# Fitting a nanobody to a DUF1330 protein

A surface that mixes charged and oily side chains poses a chemical problem. Covering the oily parts is favorable, but it can also strip water from nearby charges, which then need partners. That was the problem at this site on a DUF1330 domain-containing protein from Actinomycetota.

The target sequence: MPEPQKPLHLCCLLWAHDDTADALTRYEDTVLDLLAEHGGAVVSRVIGAGHDGTPHEVQILSMADRDALDAYLADPRRVALADERDRTIARTDVFEVDIRTGGTSSL

The starting nanobody: EVQLVESGGGLVQPGGSLTLSCAASGFTFSDYNMAWYRQAPGKKRELVAYITSRGRASYMKSVKGRFTISRDNAKNSVYLQMNSLRAEDTAVYYCAADRPFKPGPYWGQGTLVTVSS

A model of the two together, with the target as the first chain:
Amino acid sequence: MPEPQKPLHLCCLLWAHDDTADALTRYEDTVLDLLAEHGGAVVSRVIGAGHDGTPHEVQILSMADRDALDAYLADPRRVALADERDRTIARTDVFEVDIRTGGTSSL
Amino acid sequence: EVQLVESGGGLVQPGGSLTLSCAASGFTFSDYNMAWYRQAPGKKRELVAYITSRGRASYMKSVKGRFTISRDNAKNSVYLQMNSLRAEDTAVYYCAADRPFKPGPYWGQGTLVTVSS
């Protein structure tokens, strides 16, 4: 029987340029809203201050597969924002991850 | 050193056809998404067509059905086939190389397309 298609999980680390952290967050708000139309979702998104070389955002994204990721990247609405992306984001690192669930906080 | 060299621009009559080429060097071409942009005098540079490293293409509305972007990873080249050309297609056309999620893109020097009687 064919193996079920495993979701693609990505870790995205984003650094703003000087004084563009809020604009980075707004740009990401816009483009991440497109994920749902391409079989994707934001699993987790955290925003930090970006001090001491740490990223301003860390995002865990889920995509149905690599074709879905490809479609998201080619979305004309995303591609048209390339100038805003370049203006606001100084560095991005993206890599595939496995998500571990079942962690439990205790009181 | 990254280089993107456009060619194939020229003067063409309305309704005519033209093929633009872009030869890339200095990076791993198959890792990059490629695009054509254009800039008419006095206007902002605008995206015309985009093709991912896996070959998925997208187009601005005004050129969809008339223009076709393609790539040949073996030749490190991207192409724009332009059919049914109109006066409003007159612009300098730029090749661009974009990696997903990375700062960019790299830009070519541009090639002029003039659509006129």
């Amino acid at each position: 029987m064919p193996e079920p298609q495993k979701p693609l999980h990505l870790c995205c680390l984003l650094w703003a340029h000087d004084d563009t952290a809020d604009a980075l967050t707004r740009y990401e708000d816009t483009v991440l809203d497109l994920l749902a139309e391409h079989g994707g979702a934001v699993v987790s998104r955290v925003i930090g201050a970006g001090h001491d070389g740490t990223p301003h955002e860390v995002q865990i994204l889920s995509m149905a597969d690599r074709d879905a990721l490809d479609a998201y990247l080619a979305d004309p609405r995303r591609v048209a924002l390339a100038d805003e992306r370049d203006r606001t984001i100084a560095r991005t690192d993206v890599f595939e991850v496995d998500i571990r669930t079942g962690g439990t906080s205790s009181l | 050193e990254v280089q993107l060299v456009e060619s194939g621009g020229g003067l063409v009559q309305p309704g005519g056809s033209l093929t633009l080429s872009c030869a890339a060097s200095g990076f791993t071409f198959s890792d990059y998404n490629m695009a054509w942009y254009r800039q008419a005098p006095g206007k902002k540079r605008e995206l015309v067509a985009y093709i991912t490293s896996r070959g998925r293409a997208s187009y601005m509305k005004s050129v969809k059905g008339r223009f076709t972007i393609s790539r040949d990873n073996a030749k490190n080249s991207v192409y724009l086939q332009m059919n049914s050309l109109r006066a409003e297609d007159t612009a300098v056309y730029y090749c661009a190389a974009d990696r997903p999620f990375k700062p960019g893109p790299y830009w070519g020097q541009g090639t002029l397309v003039t659509v006129s009687s």

None of these binders was made or assayed, so every structure and binding effect is a prediction. Each variant was built on the best design so far, which I'll call the parent. Numbering runs sequentially along each chain, not by an antibody scheme. At the outset, the nanobody could not be placed reliably on the target.

## P100L

With P100L introduced, the predicted affinity for the target held steady. The new leucine, in the binder's CDR3 loop, rested against target Leu73. Two leucines make a reasonable hydrophobic pair, but the parent offered no trustworthy pose for comparison, and the contact brought no clear advantage. Pro100 stayed.

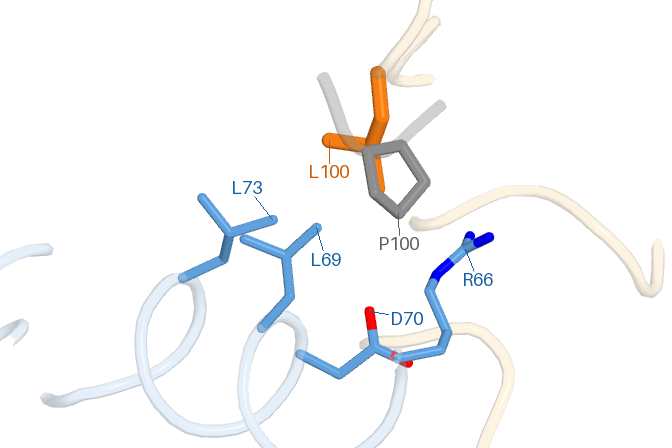
P100L near target Arg66, Leu69, Asp70 and Leu73, with the old binder laid onto the new pose, the old side chain gray, the new one orange and target residues blue. Dashes in these pictures mark polar contacts in a single prediction; the text goes by what most predictions agree on, which may be fewer bonds.

## G104A

G104A gave a better binder, by prediction. The alanine, also in CDR3, only grazed target Asp86, which hardly explained the gain. Glycine allows a backbone unusual freedom, so replacing it may have steadied the loop. This variant became the parent.

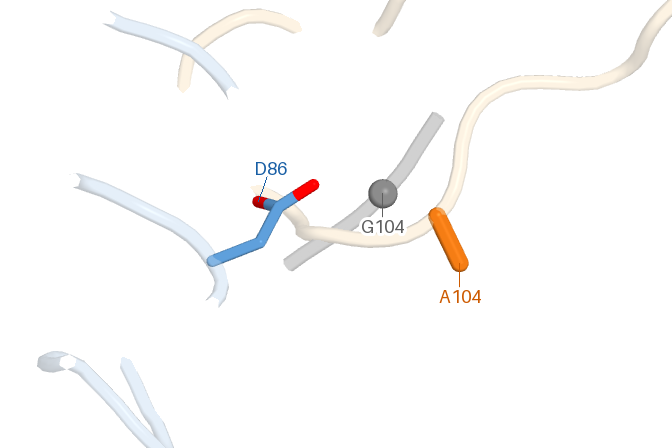
G104A beside target Asp86.

## P105R

The P105R variant was a keeper, predicted to bind far better. In CDR3, proline had just brushed target Asp86. Arginine lay against target Ala82 and formed salt bridges with Asp83 and Asp86, which presumably outweighed repulsion from the target's nearby Arg85. Along the loop, binder Phe101 gained a backbone hydrogen bond to target Thr92, and binder Pro103 settled against target Asp86. The parent now carried G104A and P105R.

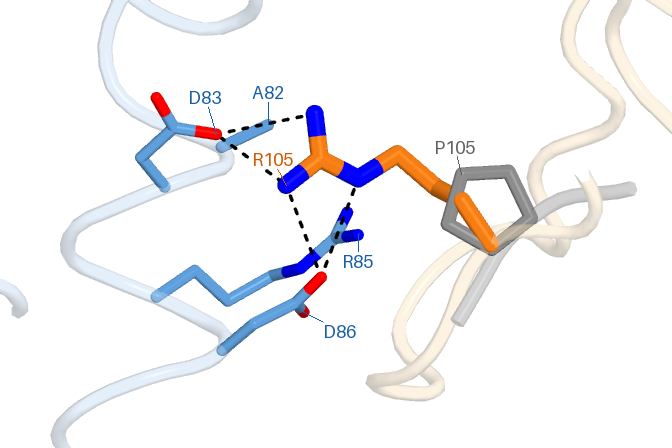
P105R with target Ala82, Asp83, Arg85 and Asp86.

## D98F

With D98F introduced, the computed affinity fell sharply. Asp98, in the binder's CDR3, had formed a salt bridge with target Arg85; with phenylalanine there, the binder had no dependable pose. Trading a charge partner for a bulky, neutral ring was the likely cause. The swap was discarded.

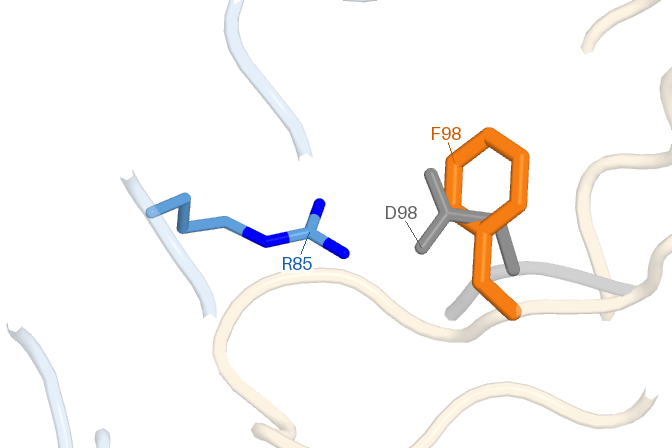
D98F near target Arg85, with the variant laid onto the parent's pose.

## P100E

P100E made no real change in predicted binding. Glutamate leaned on target Leu73, as the CDR3 proline had in this parent. Binder Tyr50 gained a hydrogen bond to target Arg78, and binder Arg54 met target Arg66, but the backbone bond from binder Phe101 to target Thr92 disappeared. Those shifts may have cancelled, and proline was retained.

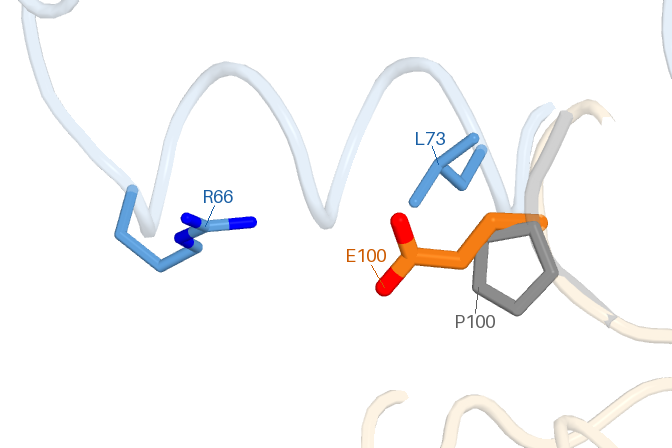
P100E with target Arg66 and Leu73.

## R56D

The R56D variant was one to drop, with far weaker binding expected. Arg56, in the binder's CDR2, had stretched across target Asp70, Ala71 and Ala74, whereas aspartate made no lasting contact. It was probably too short, and repelled by target Asp70. Binder Leu47 and Tyr50 also lost their packing against target Val79 and Ala74, respectively, and binder Thr52 lost its hydrogen bond to target Asp70. A new backbone hydrogen bond between binder Arg105 and target Asp86 did not compensate.

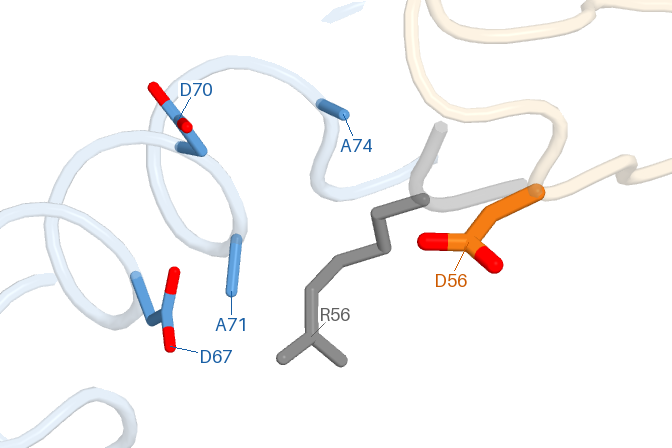
R56D with target Asp67, Asp70, Ala71 and Ala74.

## N33F

With N33F introduced, the modelled affinity fell. The CDR1 asparagine had scarcely reached target Leu73, and phenylalanine made fuller contact. But notice the neighbors: binder Thr52 lost its packing against target Ala74, as did binder Arg54 and Arg56 against target Asp70. Binder Arg54 did gain a salt bridge to that aspartate and contact with target Arg66, and binder Pro100 gained a backbone hydrogen bond to target Arg85. Still, the ring may have disturbed CDR2's fit, and it was not kept.

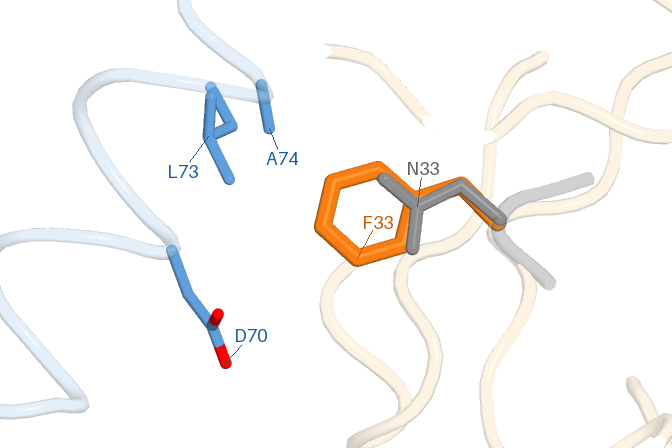
N33F with target Asp70, Leu73 and Ala74.

## D98E

D98E produced a better predicted binder. This CDR3 swap preserved the salt bridge to target Arg85 while lengthening the side chain by one carbon. Binder Tyr50 gained a hydrogen bond to target Arg78, and binder Ser58 and Pro103 gained packing against target Ala74 and Arg91, respectively. Meanwhile, binder Pro100 left target Leu73, and binder Phe101 lost its backbone bond to target Thr92. The extra reach perhaps let the interface settle more comfortably. D98E joined G104A and P105R in the parent.

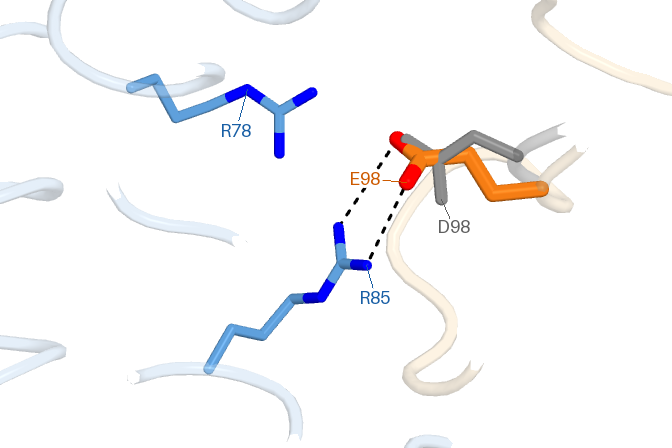
D98E with target Arg78 and Arg85.

## A104K

The A104K variant brought neither gain nor loss in computed binding. The CDR3 alanine had by now acquired a backbone hydrogen bond to target Asp86. Lysine only skimmed that residue, while binder Lys102 gained packing against target Thr92. A positive charge near an acid was evidently no guarantee of a salt bridge. Alanine stayed.

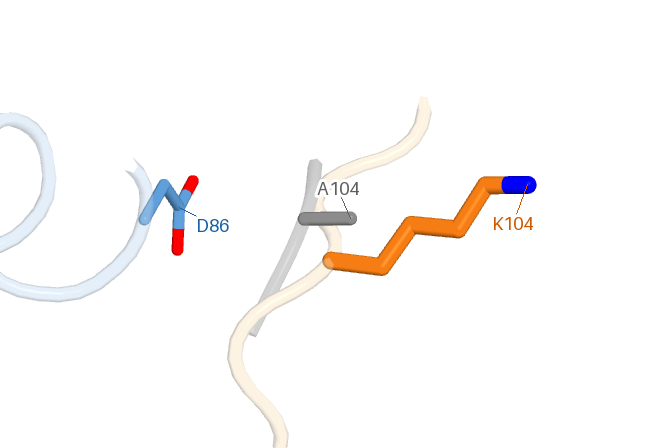
A104K beside target Asp86.

## R56L

With R56L introduced, the predicted affinity was about unchanged. Leucine covered target Asp70, Ala71 and Ala74, as the CDR2 arginine had. It could not keep the salt bridge that arginine made to target Asp70 in this parent, but binder Arg54 took that over. Packing seemed to matter more here than positive charge. The parent stood.

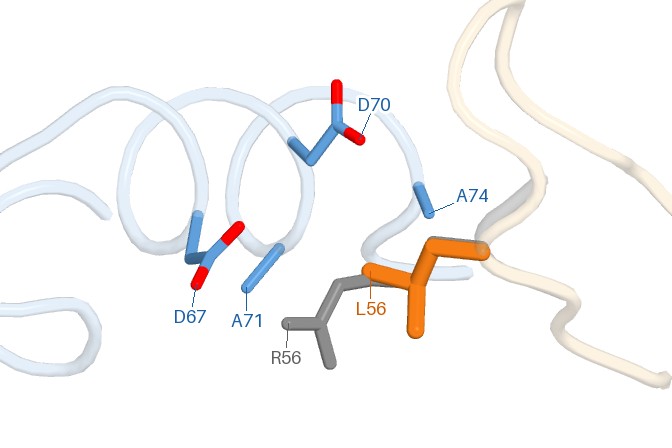
R56L with target Asp67, Asp70, Ala71 and Ala74.

## R105G

R105G made a far worse binder in the predictions. Without a side chain, this CDR3 position gave up its contact with target Ala82 and its salt bridges to target Asp83 and Asp86. Binder Pro103 also came away from target Ile89 and Arg91, and binder Ala104 lost its backbone bond to target Asp86. The arginine appeared to anchor this stretch of loop, and it was retained.

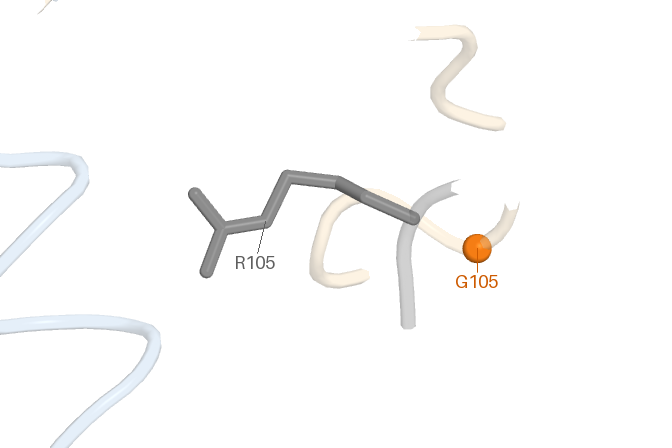
R105G, with the old binder laid onto the new pose and no target residue near enough to draw.

## R56K

The R56K variant came out even in expected affinity. Lysine preserved CDR2's packing against target Asp70, Ala71 and Ala74, though not the salt bridge. Like leucine, it suggested that a side chain with enough hydrocarbon to cover this patch would serve. The parent kept arginine.

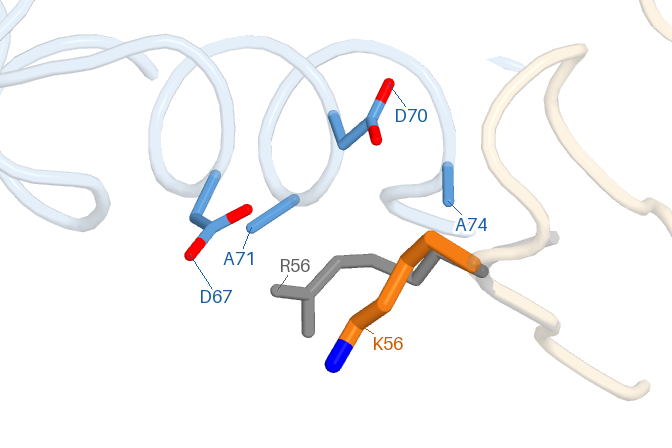
R56K with target Asp67, Asp70, Ala71 and Ala74.

## Y50F

With Y50F introduced, the modelled affinity held level. Removing the hydroxyl from this CDR2 ring cost the hydrogen bond to target Arg78, but the ring still sat on target Ala74 and Val79, and binder Thr52 picked up contact with target Leu73. The hydroxyl therefore looked dispensable, although the swap was not carried forward.

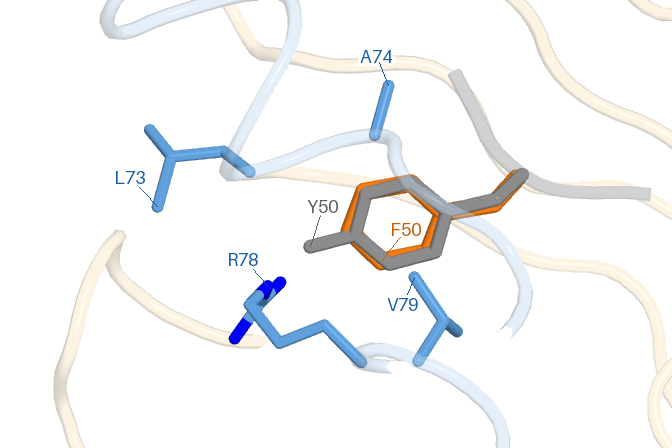
Y50F with target Leu73, Ala74, Arg78 and Val79.

## K102A

K102A left predicted binding much the same. The CDR3 lysine had made a hydrogen bond to the backbone of target Thr92 and a salt bridge with target Asp93. Alanine instead made a backbone hydrogen bond to target Arg85, and binder Arg56 lost its bridge to target Asp70. Perhaps the lost pairings had barely repaid the cost of shedding water. Lysine stayed.

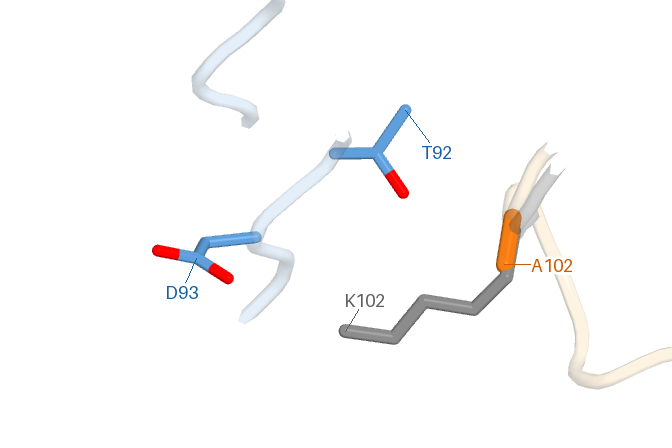
K102A with target Thr92 and Asp93.

## Y50E

The Y50E variant was dropped, predicted to bind far worse. The CDR2 tyrosine had covered target Ala74 and Val79 and hydrogen-bonded to target Arg78. With glutamate, no reliable pose emerged. Since phenylalanine had been tolerated, the likely trouble was losing the ring and bringing a charge to a hydrophobic patch, even with an arginine nearby.

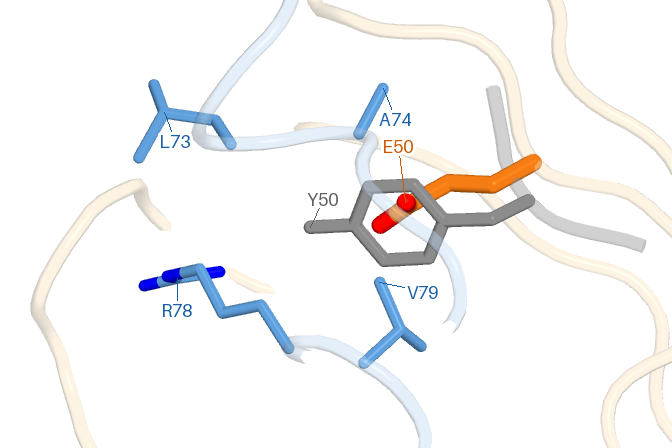
Y50E with target Leu73, Ala74, Arg78 and Val79.

## F101Y

With F101Y introduced, the computed affinity declined. The CDR3 phenylalanine had nestled among target Leu10, Leu69, Leu73 and Val94. Tyrosine lost target Leu10 while keeping the rest. Its hydroxyl was probably a poor fit for such oily surroundings, whether through polarity or added length. Phenylalanine remained.

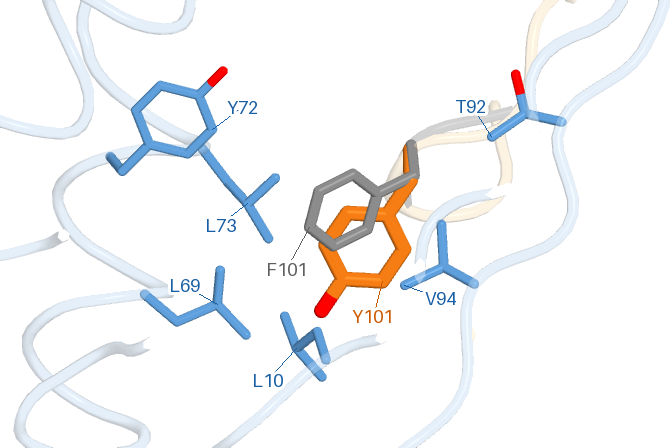
F101Y with target Leu10, Leu69, Tyr72, Leu73, Thr92 and Val94.

## R105Q

R105Q gave a much weaker binder, as modelled. Where the CDR3 arginine had engaged target Ala82, Asp83 and Asp86, glutamine found no stable contact. Binder Phe101 slipped from target Leu10, binder Lys102 lost its bridge to target Asp93, and binder Pro103 left target Ile89. Together with the glycine result, this suggested a need for arginine's charge and reach. The swap was rejected.

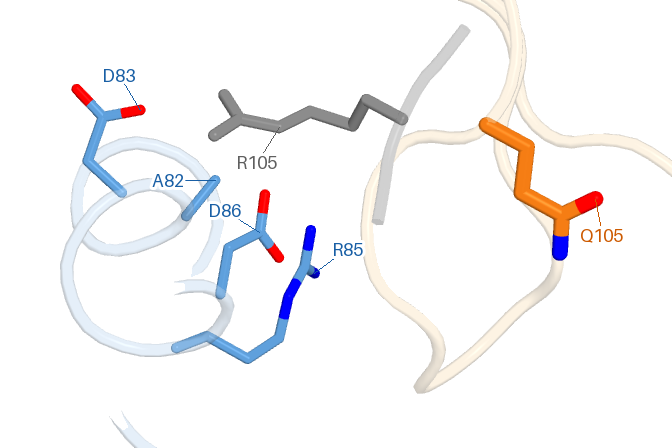
R105Q with target Ala82, Asp83, Arg85 and Asp86.

## S58Y

The S58Y variant was set aside, expected to bind far worse. The small CDR2 serine had tucked against target Ala74 and hydrogen-bonded to its backbone. Tyrosine lay against target Pro76 instead, and binder Tyr50 lost its hydrogen bond to target Arg78. The ring was probably too large for the close approach that serine allowed.

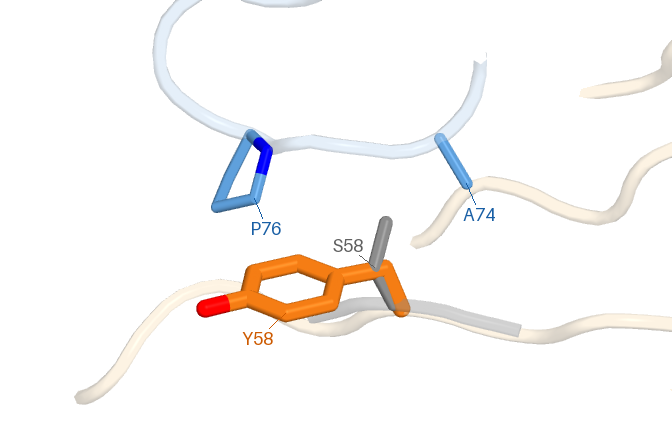
S58Y with target Ala74 and Pro76.

## D98E, G104A and P105R together

The best design carried D98E, G104A and P105R, all in CDR3. It was predicted to bind far better than the starting nanobody, and its interface was modelled with confidence.

The final sequence: EVQLVESGGGLVQPGGSLTLSCAASGFTFSDYNMAWYRQAPGKKRELVAYITSRGRASYMKSVKGRFTISRDNAKNSVYLQMNSLRAEDTAVYYCAAERPFKPARYWGQGTLVTVSS

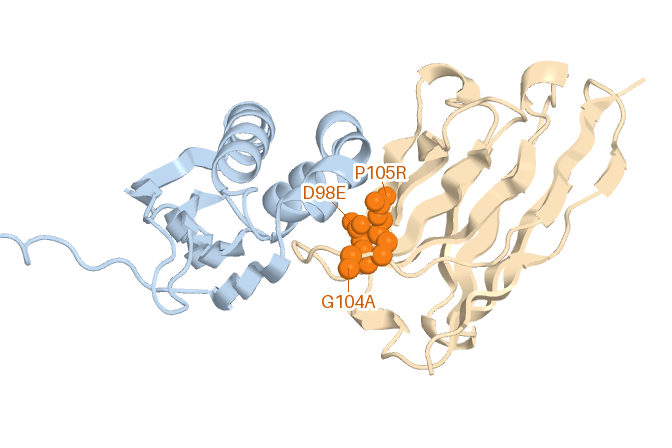
The whole final complex, with the target pale blue, the binder pale orange and the side chains changed by D98E, G104A and P105R as orange spheres.

So what did this target want from a binder? In CDR3, the predictions favored matched charges flanking a hydrophobic ring. Binder Arg105 paired with target Asp83 and Asp86, while an acid at position 98, preferably glutamate, paired with target Arg85. Between them, binder Phe101 occupied the target's cluster of leucines and valine. At binder position 104, alanine was preferred to glycine, and lysine did about as well as alanine.

In CDR2, the predictions favored close packing around target Ala74: an aromatic ring at binder position 50, arginine, lysine or leucine at 56, and a small hydrogen-bonding serine at 58. Binder positions 100 and 102, in CDR3, tolerated the swaps tried, a reminder that a visible contact need not be essential.

What the predictions argued against in the binder was an acid at 50 or 56, a bulky ring at 33, 58 or 98, a hydroxyl on Phe101, and a neutral replacement for Arg105.